Researcher: An aromatic phenylalanine sits among the hydrophobic strand residues of this site on our target, a bacterial alkaline phosphatase.

The target sequence is: MKAITRPVFGNHDKGTTGGTDCSPDGSAYYRYFGAAAGVAGQGYYSFDLGSWHLIALNAECADVGGCGPGSPQETWLLSDLAAHPTACTLAFFHEPLFTSGHVGNNTEMTTFWQDLYAARAELVLNGHSHNYERFATQDPAGNLAPNGIREFVVGTGGEELGAFFTTQPNREAGNDTTYGVLKLTLHSTSYDWQFVPVAGQTYTDTGSAACH

The starting minibinder, our first baseline, is: MRRLVEVRTSSSSGRFYIPAYESEDTIVLFISDSRELALEAAEEYFRSVGRDDLAEVARRLLEEERR

Predicted complex (target, then binder):
């Protein structure tokens, strides 16, 4: 395998760090976004893949001047969302607002959800709780909303799995005994999901939805 | 354009990894809190769909992780 760098400036996303760049001939290449990326190295950033807008947020609120209204991260997030009004949008960050695991809901994430929901974001992806859950589309208060956010908790990759405690409202799928990854396939105005268990385990969860 | 993109959240207490494949027709993400599992899933998928070039990118990243 080889990494090939694209020669045109406009082919690199802002906030890109490390790794190899694009290939001008269409062959495979590698790009990496990580902790050093983003505004002043604060670990929040965004980029586009096709027509999708992907946002990384930093859930270590004390380390970045807060996660609440008026914080530097929230101010950045509002500007970023305003610059991408027609994208299908997903956001990812460590801690879930809603989880059935014993770690419990983290209401410090409410402001992110309010801003994302107002911008009609499609998806929020989280870890932290050591299990798998998929919720129906919800508003920031946890009510079903047809134009709400679908949350996936995917903490099934490494550390010992954690049992569910209290099943949250609006959970559509969940498993706390299977290691695996979430595979998302992004289309221009829709997406598919599939939970893919590690070899030797069998739980799966599949579906699709249109962007709203 | 075709590429493998890897993203992660910034957190010393927890990390969230998304190796992502983007081509003209397809965007596929492999989401996990284990970089190793996400890359293994990506490699297996790419071999299953005949993209050995991307499978080798995932394999090389796995080798870097294990250093």

How do they meet?

Modeller: That residue, target Phe92, touches binder Val7, Thr9, Phe16 and Ile18, while the binder's first and third strands pair with target strands. All structures and binding effects here come from computation, not measurement.

Researcher: Imagine V7W in strand one, F16L in a loop and I27Y in strand three. How would affinity compare?

Modeller: It is predicted to be comparable, so the baseline stays. The pose shifts, and binder Trp7 and Leu16 both lose target Phe92, although Trp7 reaches target Tyr45. Binder Tyr27 keeps its backbone pairing.

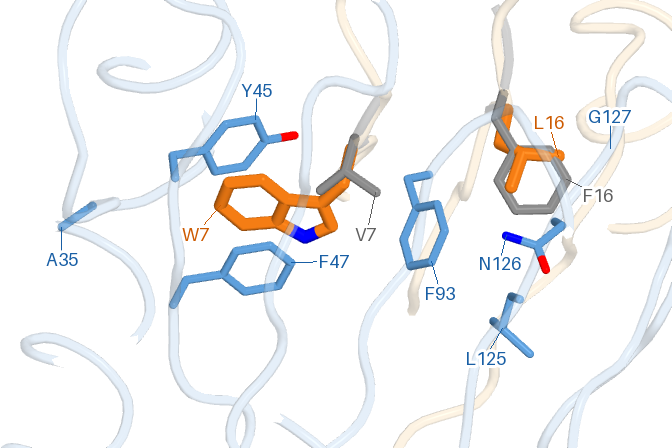
F16L and V7W, with old side chains gray, new ones orange, and target residues including Tyr45, Phe47 and Leu125 blue. The close-ups each come from a single predicted structure, whose polar contacts are dashed; the discussion ignores those that don't recur across predictions.

Researcher: If we make L29F in strand three and L61V in helix two, do we lose affinity?

Modeller: Yes, predicted affinity falls. Binder Phe29 adds target Leu49 and Leu54, position 61 trades target Tyr30 for Tyr29, and the pose shifts. More hydrophobic contact need not mean a better fit.

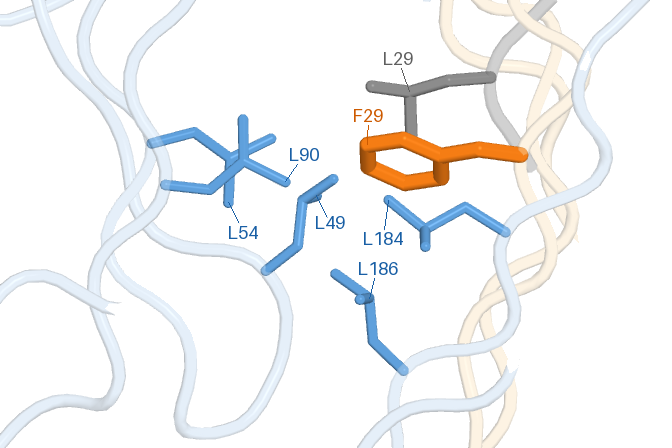
L29F among target Leu49, Leu54, Leu184 and Leu186.

Researcher: Tell me what I18R and E22V, in strand two, do to affinity.

Modeller: They lower it in the prediction. Position 18 loses target Phe92, and position 22 loses target Leu49 and a hydrogen bond to Gly50. A charged arginine probably suits that aromatic surface poorly.

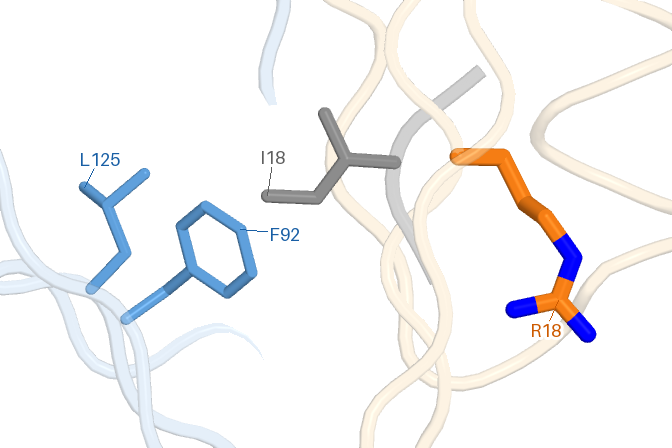
I18R near target Phe92 and Leu125.

Researcher: Would one anticipate weaker binding from L29Y, with R35T and Y45F in helix one?

Modeller: Yes, far weaker binding is predicted. No reliable pose emerges, so the new contacts are unknown. Binder Leu29 lies against target Leu184 and Leu186, where a bulky ring with a hydroxyl may be unwelcome, but this round doesn't isolate it.

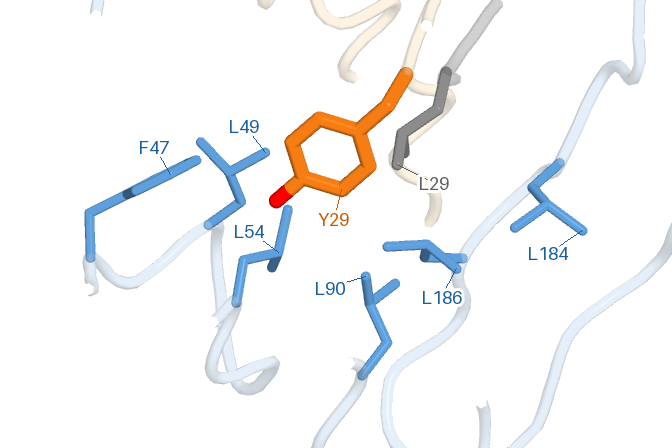
L29Y laid onto the earlier pose, near target Leu184 and Leu186.

Researcher: Are E6K in strand one and A41G in helix one expected to enhance or reduce affinity?

Modeller: They are expected to reduce it. Position 6 loses its hydrogen bond to target Tyr30, and the strand pairing rearranges. Binder Gly41 only grazes target Val181, which alanine rested against, and glycine may also loosen the helix.

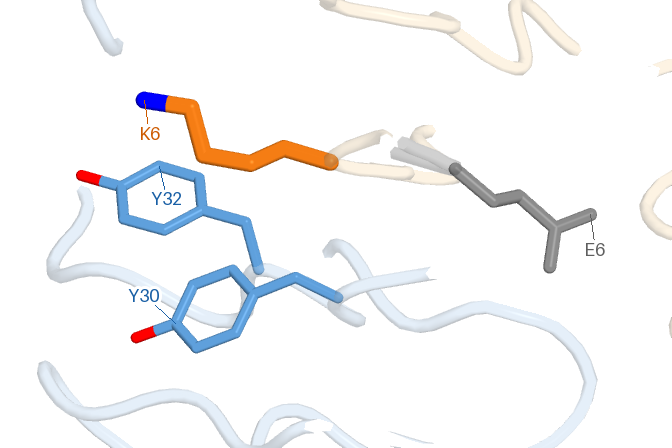
E6K near target Tyr30 and Tyr32, with the old binder laid onto the new pose.

Researcher: Picture R2V in strand one, I31V in strand three and L61M. How does that compare?

Modeller: Modelled affinity is roughly unchanged. The shorter binder Val31 loses target Val154 and Leu184 but still pairs with Leu182. Binder Met61 moves to target Tyr29, and position 2 contributes little contact either way.

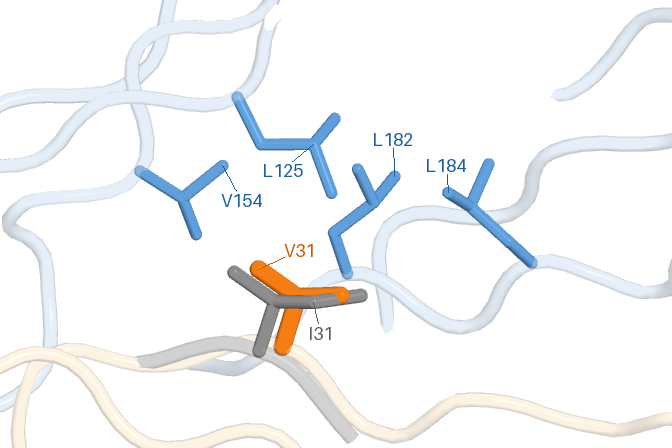
I31V among target Leu125, Val154, Leu182 and Leu184.

Researcher: Do we lose affinity with M1I and R2Q at the N-terminus, plus E22L?

Modeller: No, predicted affinity is kept. The first two positions hardly engage the target. Binder Leu22 gives up the hydrogen bond to target Gly50 but still meets Leu49, suggesting that bond is dispensable.

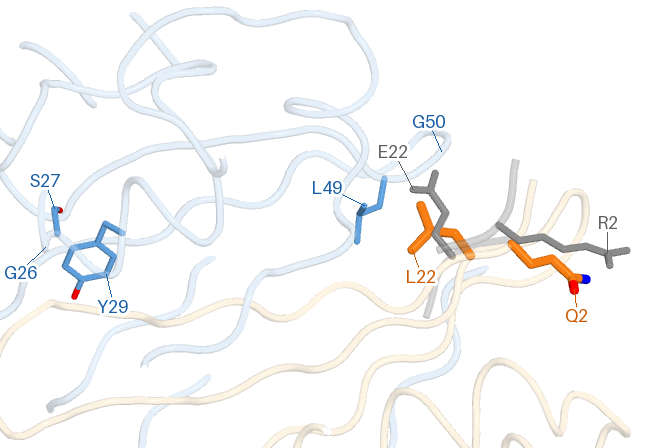
E22L and R2Q with target Ser27, Tyr29, Leu49 and Gly50.

Researcher: What do E6D and the loop mutation D33T do?

Modeller: They leave computed affinity about the same, so the starting design remains the baseline. Binder Asp6 stays acidic and now pairs with target Tyr32. Binder Thr33 loses target Gly155 but preserves the hydrogen bond to Gly157.

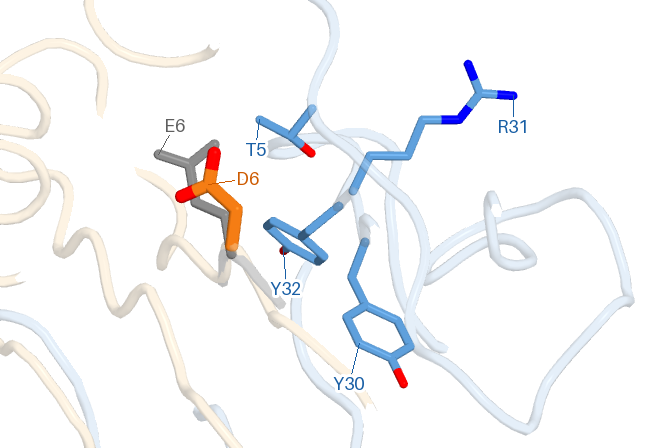
E6D near target Tyr30, Arg31 and Tyr32.

Researcher: Would V5Y in strand one, with loop mutations T9S and F16I, bind less well?

Modeller: No, better binding is predicted, and this becomes the baseline. Binder Tyr5 trades target Phe33 for Leu49, binder Ser9 keeps target Phe92, and binder Ile16 leaves Phe92 for target Phe93. The smaller loop residues may fit more easily, though no mutation can be credited alone.

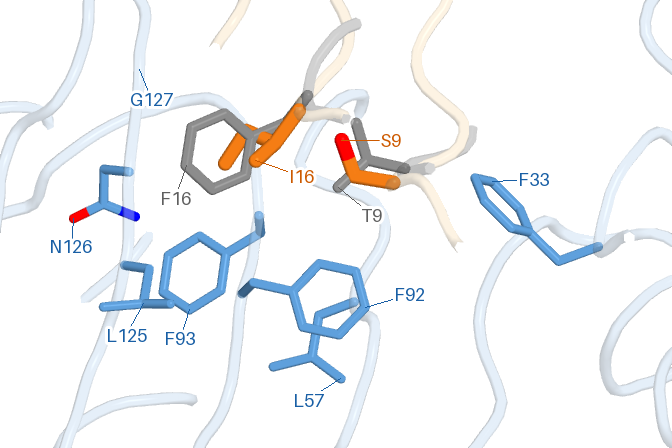
F16I and T9S near target Phe92, Phe93 and Asn126.

Researcher: Should R8F in strand one, E22F, and L54K in helix two enhance or reduce affinity?

Modeller: A reduction is expected. Binder Phe8 leaves target Phe33 for Ile4 and Arg31, binder Phe22 loses target Leu49 and the Gly50 hydrogen bond, and binder Lys54 merely brushes target Ser27. The new contacts apparently don't replace the old.

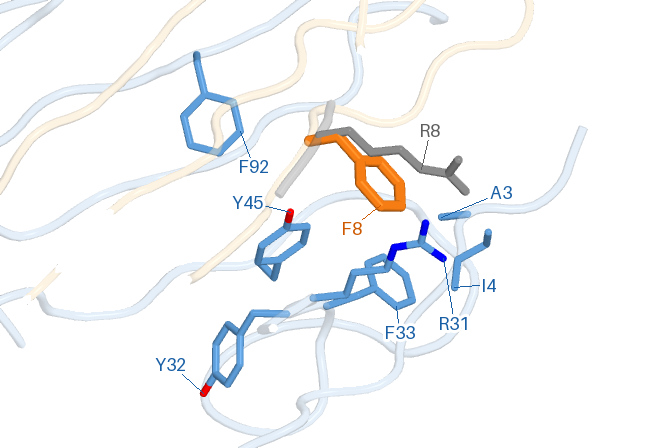
R8F near target Ile4, Arg31, Phe33 and Tyr45.

Researcher: Imagine the baseline with V7Q, E22I and D33N. How would it compare?

Modeller: Predicted affinity is far lower. Binder Gln7 leaves target Phe33, Phe47 and Phe92 and hydrogen-bonds to target backbone in a shifted pose. A polar amide probably suits that aromatic cluster badly. Binder Ile22 retains target Leu49, and binder Asn33 keeps aspartate's contacts.

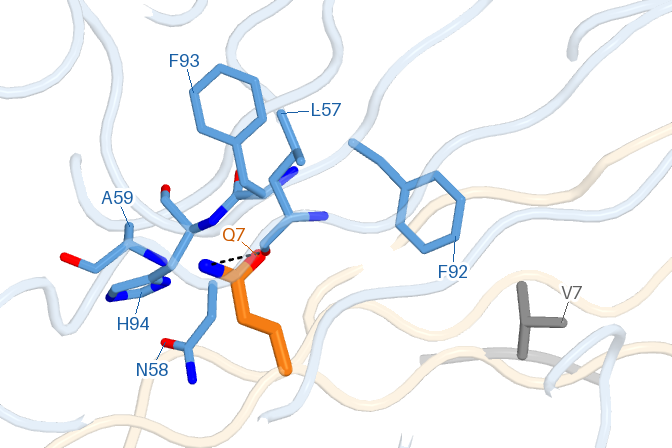
V7Q near target Leu57, Phe93 and His94, with the old binder laid onto the new pose.

Researcher: If we make E6R, R8P and I27T, do we lose affinity?

Modeller: Yes, modelled affinity falls. Binder Arg6 loses the hydrogen bond to target Tyr30, and binder Pro8 leaves target Phe33, while binder Thr27 keeps isoleucine's contacts. Proline lacks a backbone NH and may distort the strand.

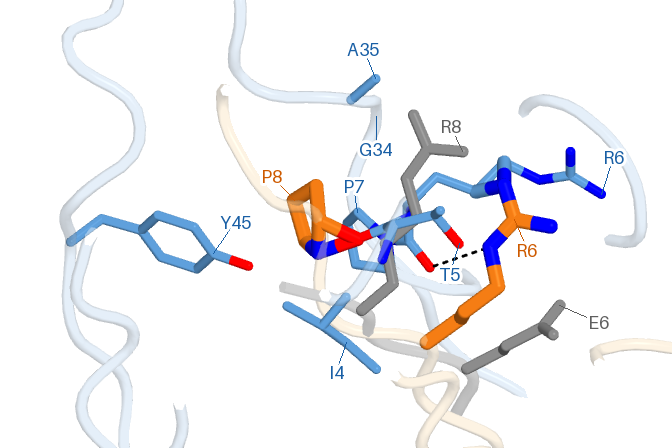
R8P and E6R near target Thr5, Arg6, Pro7 and Tyr45.

Researcher: Tell me what L4F in strand one does alongside loop mutations S11R and S34P.

Modeller: Together they lower predicted affinity sharply. Binder Phe4 loses backbone pairing with target Tyr29 and Tyr30, and binder Arg11 loses serine's hydrogen bond to target Glu60, despite the complementary charge. Binder Pro34 gains contacts, but its neighbour Asp33 loses its bond to target Gly157.

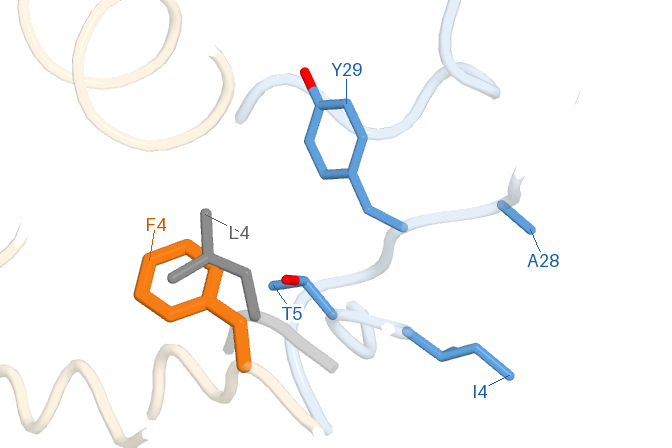
L4F near target Ala28 and Tyr29.

Researcher: Would one anticipate weaker binding from E6R with S48E in helix one?

Modeller: Yes, that is the prediction. Binder Arg6 bonds to target Asn11 instead of Tyr30, and the shifted binder loses its Ser11 bond to target Glu60. Position 48 has no stable contact before or after, so arginine is the likelier cause.

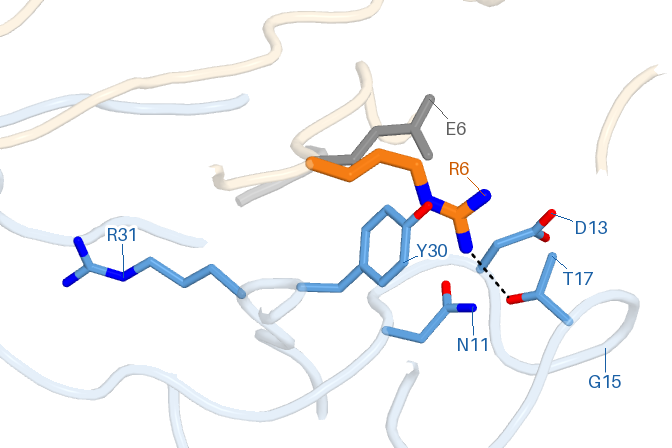
E6R near target Asn11, Tyr30 and Arg31.

Researcher: Are the loop mutation S10A and D53F in helix two expected to be enhancing or reducing?

Modeller: They are expected to be enhancing, and both join the baseline. Binder Ala10 keeps target Gly43 and adds Asn58. Binder Phe53 lies against target Ser23, Pro24 and Ser27, where aspartate made no lasting contact. Aromatic rings often stack well on proline, though either mutation could contribute.

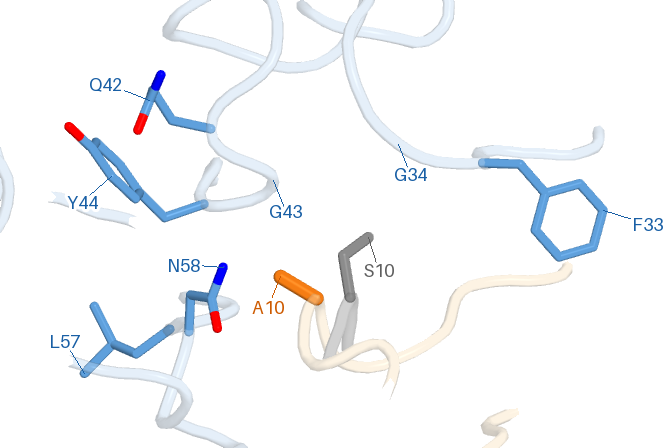
S10A near target Gly43 and Asn58.

Researcher: How would a version with E6R, I27T and D33T compare?

Modeller: Its predicted affinity is far lower, so the baseline stays. Binder Arg6 loses glutamate's hydrogen bond to target Tyr29 and its pairing with Tyr30 and Tyr32. Both threonines keep their positions' hydrogen bonds, which again points toward arginine.

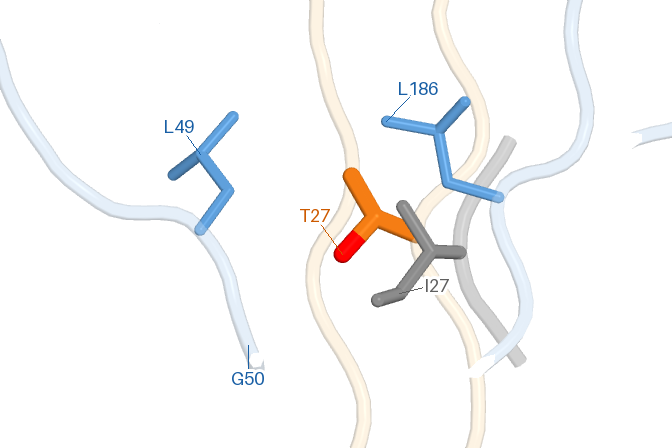
I27T near target Leu49, Gly50 and Leu186.

Researcher: Which design is best overall?

Modeller: The one carrying V5Y, T9S, S10A, F16I and D53F, predicted to bind far better than the start: MRRLYEVRSASSSGRIYIPAYESEDTIVLFISDSRELALEAAEEYFRSVGRDFLAEVARRLLEEERR

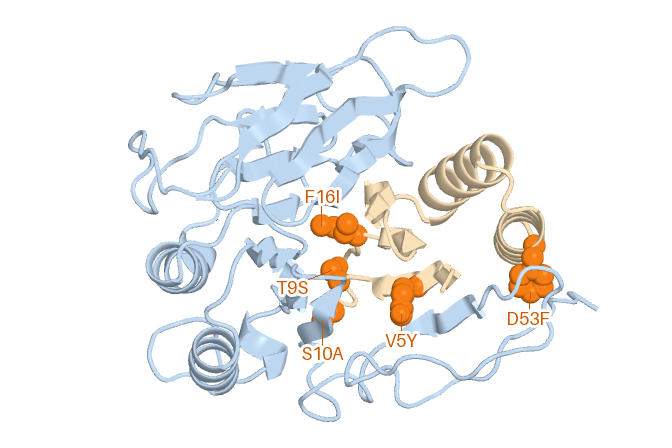
The final complex, with the target pale blue, the binder pale orange and the changed side chains as orange spheres.

Researcher: What does this target want from a binder?

Modeller: The predictions favor strand pairing through binder Leu4 and Glu6 on one side and Ile27, Leu29 and Ile31 on the other. They favor aliphatic side chains at binder positions 7, 16 and 18 around target Phe92 and Phe93, and leucine at binder position 29. The best design has small residues at 9 and 10, serines at 11 and 13 bonding to target Glu60, and aromatics at 5 and 53.

They disfavor variants with a positive charge at binder position 6, polar or charged residues at 7 or 18, aromatics at 29, or phenylalanine or proline at 8. Because the mutations come in groups, each preference remains an inference.